# Side-chain requirements for a nanobody against a streptococcal NUDIX protein

A binder to the NUDIX domain-containing protein of Streptococcus gallinaceus faced a chemically mixed site. Methionine, leucine and tyrosine side chains lay among polar and charged groups, so nonpolar surface had to be covered without depriving its neighbours of hydrogen-bonding partners. All structures and binding effects described here were predicted by computation, and none was measured experimentally.

Target sequence, possibly a single domain: MRATVIILDESERYAIAIGRMKNGRSYLVWPGGRIEEGETPEQAAVREIQEELAISLEMSSLEQLEATAEGMTFLAATKLQRQPLEIGGEERERMTEYNAYQPYWQELAHLDQVSIFPLISLERIKKK

Starting nanobody: EVQLVESGGGLVQAGGSLRLSCVASGIDFDLIFAAWYRQPPGNERDWVATILGRYTSYADSVKGRFTVSRDNAKNTLYLQMNSLEPEDTATYYCWDFSSAIWGQGTLVTVSS

Co-folded model of the target and the binder:
Amino acid sequence: MRATVIILDESERYAIAIGRMKNGRSYLVWPGGRIEEGETPEQAAVREIQEELAISLEMSSLEQLEATAEGMTFLAATKLQRQPLEIGGEERERMTEYNAYQPYWQELAHLDQVSIFPLISLERIKKK
Amino acid sequence: EVQLVESGGGLVQAGGSLRLSCVASGIDFDLIFAAWYRQPPGNERDWVATILGRYTSYADSVKGRFTVSRDNAKNTLYLQMNSLEPEDTATYYCWDFSSAIWGQGTLVTVSS
Repeated sequence: MRATVIILDESERYAIAIGRMKNGRSYLVWPGGRIEEGETPEQAAVREIQEELAISLEMSSLEQLEATAEGMTFLAATKLQRQPLEIGGEERERMTEYNAYQPYWQELAHLDQVSIFPLISLERIKKK
Repeated sequence: EVQLVESGGGLVQAGGSLRLSCVASGIDFDLIFAAWYRQPPGNERDWVATILGRYTSYADSVKGRFTVSRDNAKNTLYLQMNSLEPEDTATYYCWDFSSAIWGQGTLVTVSS
């Protein structure tokens, strides 16, 4: 089970996504990770965002967008200024040319031109 | 409005070198996650190289000959192409993952 968080910029035109490069191949994921034993999806969401992005979210700021058998996707009520994103310290130490990880701002208007996992529709993001 | 403009293409003899540029405008931050593709005449667009932050990856056919790099101050992505071969003849495109747009392309012709 995965907890995923959509974090918008102040204009709501961009969301934080994560580019991965593993064994010469690149792919895209939304921020988040595995829900650990004894964790709620909200707890996992806050923990993963802190670990991956060094961003502290309050659990009360998470709104549920979608729940499936595979996990839960949240929208953060907190919107951020669109600034260069940092990699969490622990993740930076593990990065190599064969296993790289980089947060970036993804424009939502052209979301159908990229595949970011887990898949979530722009309509669901925008109707909130 | 985000735009990508490639330049630096042209005619070059086999064994020669070219440096392609892709200048981004309308972007508020760096080309942190971007790629080069190429489309040989009459063929599909093929992946060439990717840059993700500080990390790069290359197609096997260009490893050791091509280098992708970025100049953040100029919002420019580069492709240094050395030891060019006739099969490198193609229109070269840059792609920005953040904006999900292509450039217009720049033609590279490698003569034997």

Numbering is sequential along each chain and follows no antibody scheme. Mutations always refer to the nanobody. Each variant was made from, and compared with, the best design up to that point, termed the parent.

## 1. Leu52Val + Thr56Ile

In CDR2, Leu52 lay against the target's Gly19, Arg20, Met21 and Gln102, whereas Thr56 only grazed Met21. The mutations were predicted to weaken binding greatly, and no reliable binding mode emerged. Valine may have been too short to fill leucine's place, although isoleucine at 56 could also have contributed.

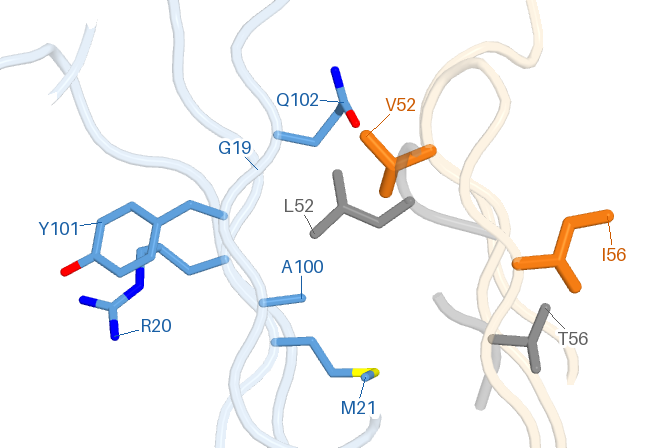
Leu52Val + Thr56Ile near target Gly19, Arg20, Met21 and Gln102, with old side chains gray, new ones orange and target residues blue, as in all close-ups. Here and below, any dashes link polar atoms that lie close in one sampled model; the text goes by what most predictions agree on, which may be fewer bonds.

## 2. Tyr55Asn + Ser99Asn

Tyr55 covered the target's Met95, Glu97 and Ala100, while Ser99 in CDR3 brushed its Glu107 and His110. This variant was a poorer predicted binder. Asn55 met target Met21 and Ala100 and hydrogen-bonded to the Glu97 backbone, and Asn99 bonded to target Tyr14. The new bonds perhaps failed to offset lost packing, including that of the nanobody's Phe29 against target Arg82 and Trp105.

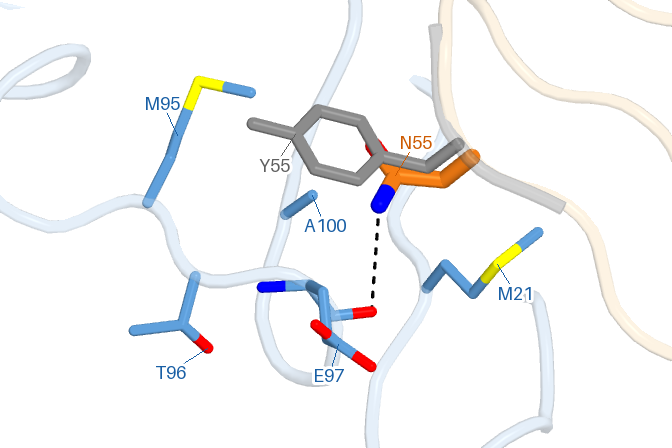
Tyr55Asn beside target Met21, Met95, Glu97 and Ala100.

## 3. Leu52Ile + Ser98Thr

Leu52 rested on target residues 19–21 and Gln102; Ser98 contacted target Tyr104 and hydrogen-bonded with the Trp105–Glu107 stretch. Predicted binding was essentially unchanged, and the parent was kept. Ile52 preserved leucine's contacts and added target Ala100 and Tyr101, suggesting that an aliphatic residue of equal size could fit. Thr98 retained the Tyr104 contact but, of the hydrogen bonds, only that to Gln106.

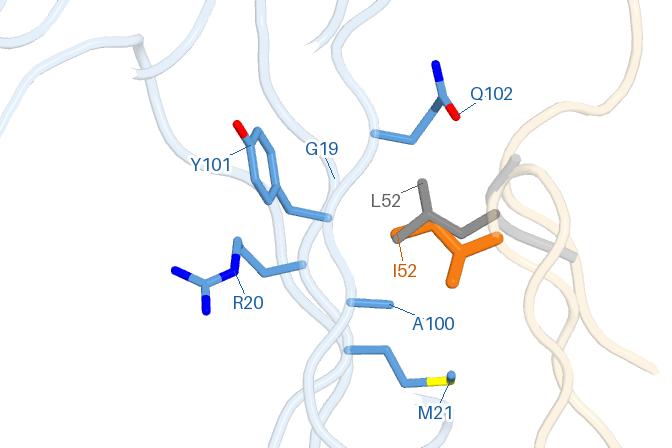
Leu52Ile among target Gly19–Met21 and Ala100–Gln102.

## 4. Leu52His + Tyr55Phe

These mutations replaced the leucine on the target's Gly19–Met21 strand and removed the hydroxyl from the tyrosine over its Met95, Glu97 and Ala100. The result was a far poorer predicted binder that could not be placed with confidence. A rigid, polar imidazole in place of leucine seemed the likelier cause, though neither mutation was examined alone.

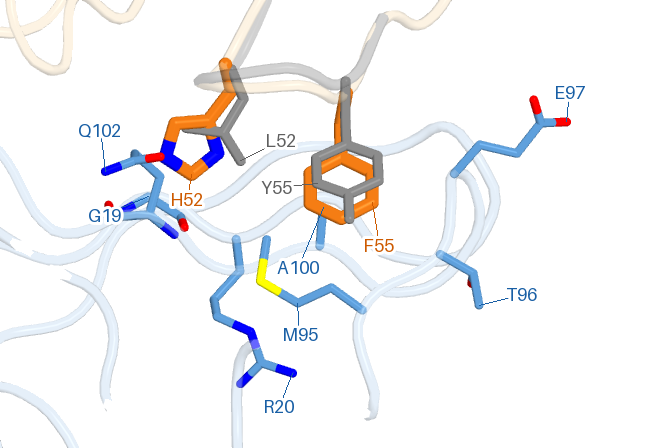
Leu52His + Tyr55Phe laid onto the parent's pose, near target Gly19, Arg20, Met95 and Glu97.

## 5. Leu52Val + Tyr55Thr

The same two residues, spanning the target from Met21 to the Met95–Glu97 loop, were both made smaller. A large weakening of binding was predicted, with no dependable model of the complex. Shortening both side chains probably left too little nonpolar surface to seat CDR2.

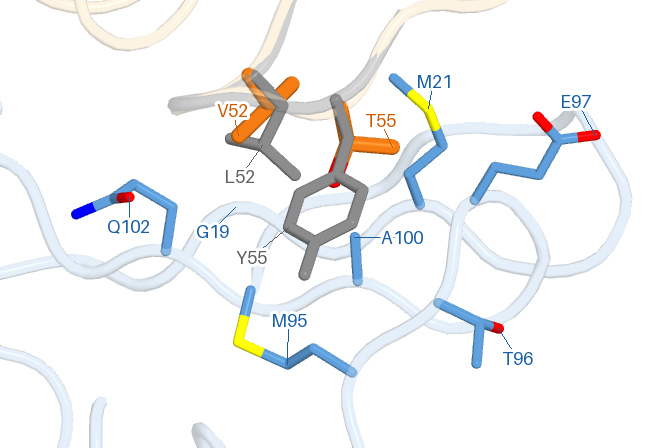
Leu52Val + Tyr55Thr laid onto the parent's pose, near target Met21, Met95, Glu97 and Gln102.

## 6. Asp28Glu + Ser99Asn

Asp28 in CDR1 formed a salt bridge with the target's Arg82, and Ser99 lay at the edge of its Glu107 and His110. The pair was predicted to weaken binding. Glu28 kept the bridge, Asn99 again bonded to target Tyr14, and the nanobody's Phe29 gained contacts with target Gln83 and Pro84. These contacts did not explain the decline, although Asn99 was common to this variant and variant 2.

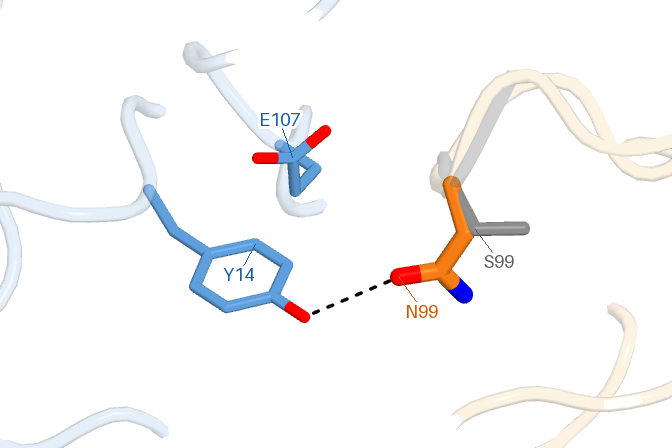
Ser99Asn beside target Tyr14 and Glu107.

## 7. Ser99Arg + Ala100Gly

Both CDR3 residues made only marginal contact, Ser99 with target Glu107 and His110, and the nanobody's Ala100 with target Gln106, His110, Gln113 and Val114. The variant was a better predicted binder and became the parent. Arg99 lay against His110 and hydrogen-bonded through its own backbone to Gln113, while Gly100 remained peripheral. A long side chain, perhaps aided by glycine's flexibility, may have secured the loop against this helix. The gain came despite lost packing at the nanobody's Phe29, Phe33 and Phe97, the last of which also acquired a contact with target Ser26.

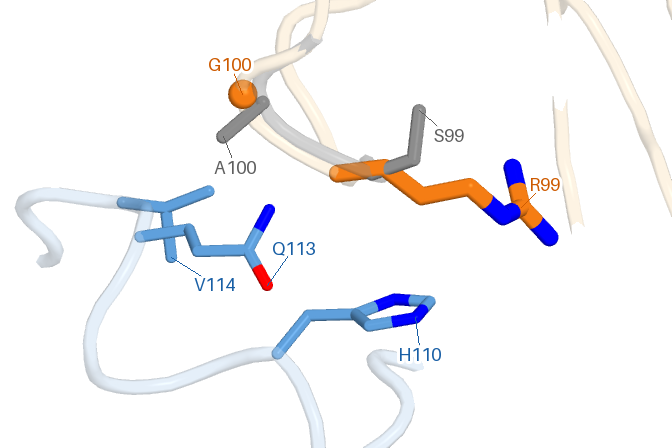
Ser99Arg + Ala100Gly near target His110, Gln113 and Val114, with the old binder laid onto the new pose.

## 8. Thr50Tyr + Arg99Gln

Thr50 contacted the target's Met21, and Arg99 engaged its His110 and Gln113. Binding was predicted to weaken sharply, and the nanobody found no convincing position. Tyrosine may have crowded Met21, or the shorter, neutral glutamine may have loosened CDR3.

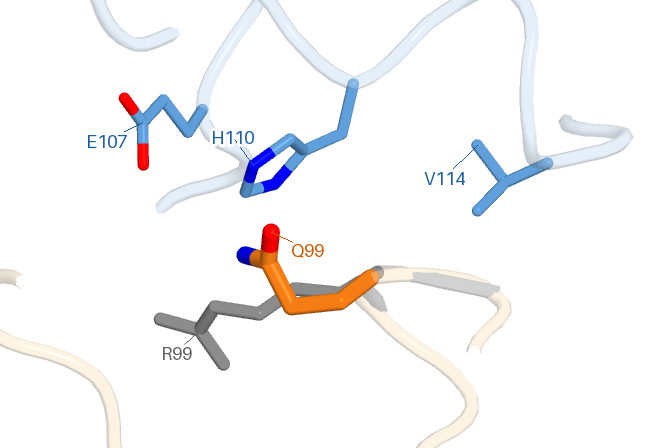
Arg99Gln laid onto the parent's pose, near target Glu107, His110 and Val114.

## 9. Phe29Ser + Ser98Ala

Phe29 had no persistent target contact in this parent, while Ser98 sat against target Tyr104 and bonded through its backbone to Gln106. The mutations were predicted to strengthen binding, and both were carried forward. Ser29 likewise stayed clear of the target, and Ala98 kept both interactions, neither of which required a hydroxyl. The unchanged contacts left the improvement unexplained.

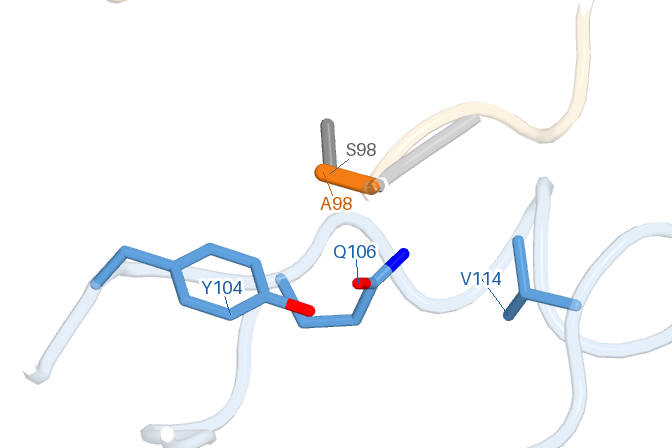
Ser98Ala beside target Tyr104, Gln106 and Val114.

## 10. Leu52Arg + Tyr55Phe

Leu52 now contacted target Tyr101 as well as Gly19–Met21 and Gln102, and Tyr55 lay over target Met95, Thr96 and Ala100. This combination gave a much poorer predicted binder with no well-defined placement. Arginine at 52 would have brought bulk and positive charge into a close-packed site beside the target's Arg20, a plausible cause.

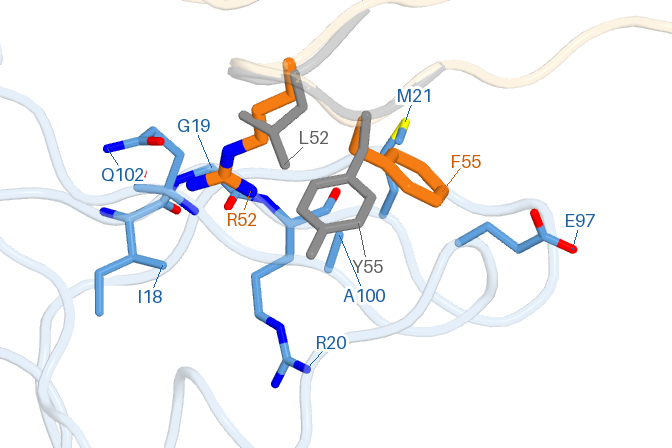
Leu52Arg + Tyr55Phe laid onto the parent's pose, near target Arg20, Met21, Glu97 and Gln102.

## 11. Leu52Arg + Ala98Ser

Arginine again replaced the leucine on target Gly19–Met21, while Ala98, against target Tyr104 and Gln106, reverted to serine. Predicted binding weakened greatly, and the complex could not be modelled reliably. Because earlier parents had accommodated Ser98, the arginine was probably the main cause.

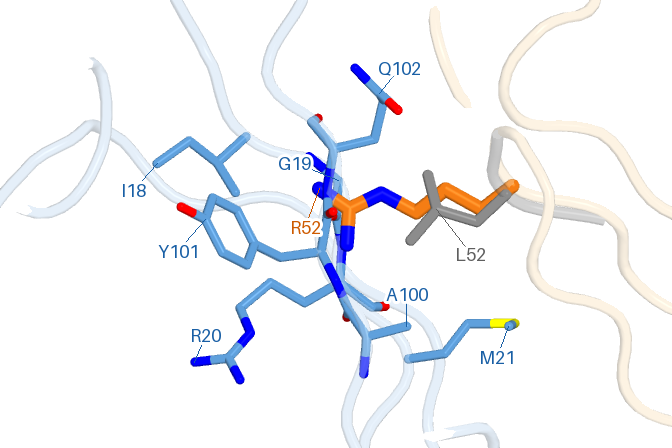
Leu52Arg laid onto the parent's pose, near target Ile18–Met21 and Ala100–Gln102.

## 12. Asp28Leu + Leu52Val

In this parent, Asp28 hydrogen-bonded to the target's Tyr14 and lay near its like-charged Glu107; Leu52 bridged target residues 19–21 and 101–102. The variant was a far poorer predicted binder. Leu28 made no lasting contact, and Val52 kept Met21, Tyr101 and Gln102 but lost Gly19 and Arg20. This supported the inference that valine was too short, though the lost hydrogen bond may also have mattered.

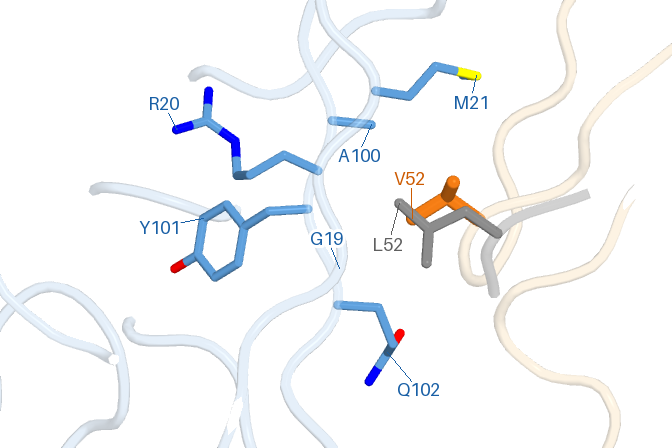
Leu52Val among target Gly19–Met21 and Ala100–Gln102.

## 13. Gly53Thr + Gly100Glu

Gly53 skimmed the target's Gln102, and Gly100 its Gln113 and Val114. Adding side chains at both positions was predicted to weaken binding severely. Thr53 rested on Gln102, and Glu100 met Val114 and bonded to the target's Ser115 backbone. However, the nanobody's Ile32 lost Gln102 and its Arg99 lost the bond to Gln113, suggesting that the new groups disturbed existing interactions.

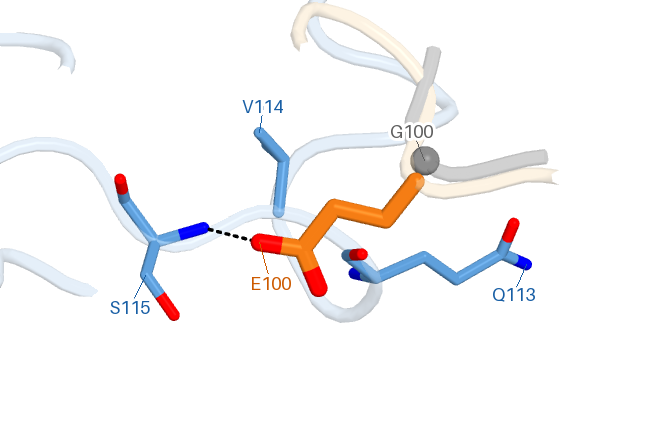
Gly100Glu beside target Gln113, Val114 and Ser115.

## 14. Leu52His + Ala98Lys

Leu52 lay across target Gly19–Met21, Tyr101 and Gln102, and Ala98 adjoined target Tyr104 and Gln106. A much poorer predicted binder resulted, in a different orientation. His52 contacted target Met21 and Ala100 and bonded to the Glu97 backbone, while Lys98 only grazed Gln102 and Tyr104 and lacked the Gln106 bond. Either replacement may have been incompatible with the original fit.

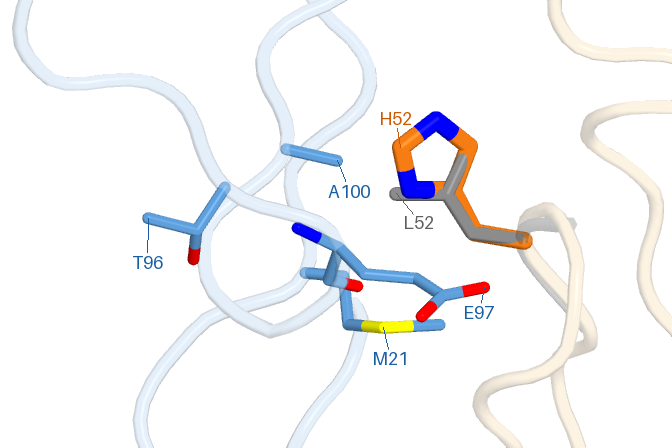
Leu52His near target Met21, Thr96, Glu97 and Ala100, with the old binder laid onto the new pose.

## 15. Ser57Ala + Arg99Lys

Ser57 touched the target's Met21, while Arg99 lay on its His110 and bonded to Gln113. The mutations made no appreciable difference to predicted binding and were not retained. Ala57 and Lys99 reproduced these contacts, implying that the serine hydroxyl was dispensable and that either long, basic residue could serve at 99.

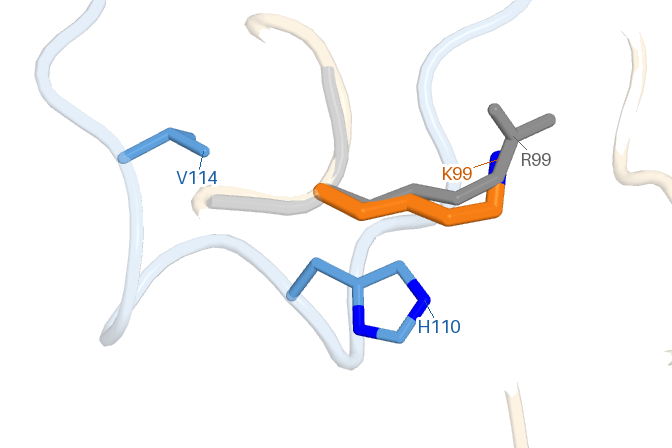
Arg99Lys beside target His110 and Val114.

## 16. Gly53Asn + Tyr55Val

Gly53 made slight contact with target Gln102, and Tyr55 covered target Met95, Thr96 and Ala100. This pair was predicted to strengthen binding and defined a new parent. Asn53 both packed against and hydrogen-bonded to Gln102, while Val55 exchanged Met95 for Met21. Within the nanobody, Leu52 gained target Ala100, Thr50 and Ser57 left Met21, Ser57 reached target Glu97, and Arg54 approached the like-charged target Arg92. Amide pairing and a compact nonpolar neighbour may together have seated CDR2 better.

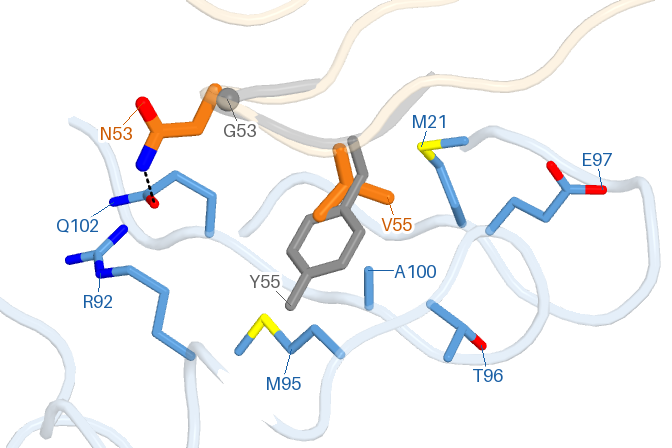
Gly53Asn + Tyr55Val near target Met21, Arg92, Thr96, Ala100 and Gln102.

## 17. Phe33Tyr + Asn53Arg

Phe33 in CDR1 lay against the target's Gly19, Ser26 and Leu28, and Asn53 paired with its Gln102. The variant was predicted to bind far more weakly. Tyr33 kept the ring contacts and added bonds to the backbone of target Arg20 and Tyr27; Arg53 still bonded to Gln102 but no longer packed against it. Burying a hydroxyl or accommodating arginine may have cost more than these bonds returned.

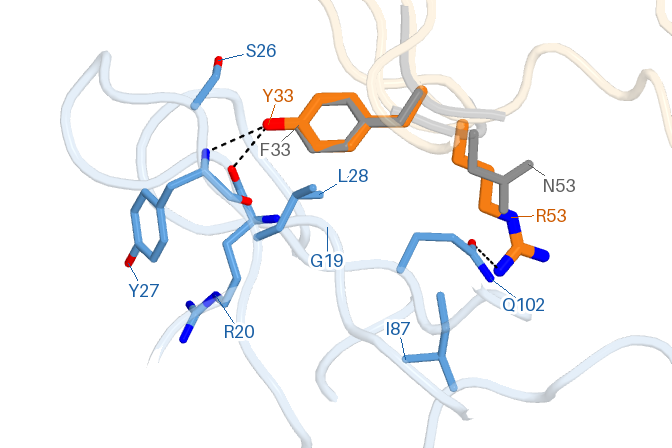
Phe33Tyr + Asn53Arg near target Gly19, Arg20, Ser26–Leu28 and Gln102.

## The resulting design and the demands of the site

Variant 16 was the best design, carrying Phe29Ser + Gly53Asn + Tyr55Val + Ser98Ala + Ser99Arg + Ala100Gly. It was a far better predicted binder than the starting nanobody, and its interface was modelled with confidence.

Final sequence: EVQLVESGGGLVQAGGSLRLSCVASGIDSDLIFAAWYRQPPGNERDWVATILNRVTSYADSVKGRFTVSRDNAKNTLYLQMNSLEPEDTATYYCWDFARGIWGQGTLVTVSS

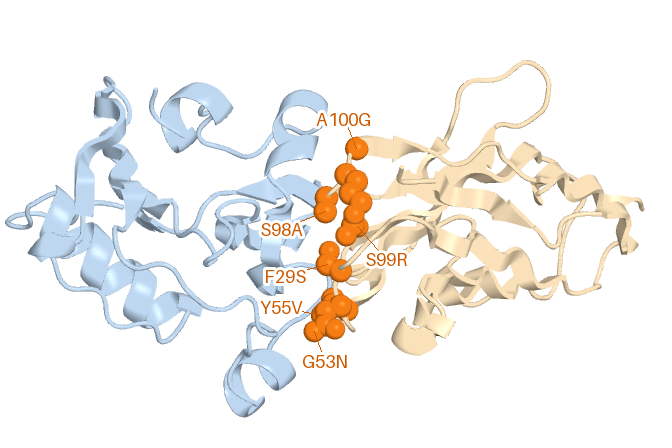
The final complex, with the target pale blue, the nanobody pale orange and side chains that differ from the start as orange spheres.

Because mutations were always paired, preferences at single positions remained inferences. The predictions favored a nonpolar centre, with leucine or isoleucine at nanobody position 52 across the target's Gly19–Met21 and Ala100–Gln102 strands. Every variant with valine, histidine or arginine there was a far poorer predicted binder. Nearby, they favored Phe33 on target Gly19, Ser26 and Leu28, Ile32 on target Gln102 and Tyr104, and a small amide at 53 facing Gln102, together with a compact nonpolar residue at 55 on target Met21, Thr96 and Ala100.

In CDR3, the predictions favored a small residue at 98 against target Tyr104, a long basic one at 99 against target His110, and glycine at 100, preserving the backbone bonds to target Gln106 and Gln113. An acidic residue at 28 provided a peripheral link to target Tyr14 and Arg82. Combinations containing Leu28, Tyr33, Tyr50, Thr53, Arg53, Lys98, Asn99, Gln99 or Glu100 in the nanobody were disfavored, and extra hydrogen bonds offered no assurance of stronger predicted binding when existing packing was lost.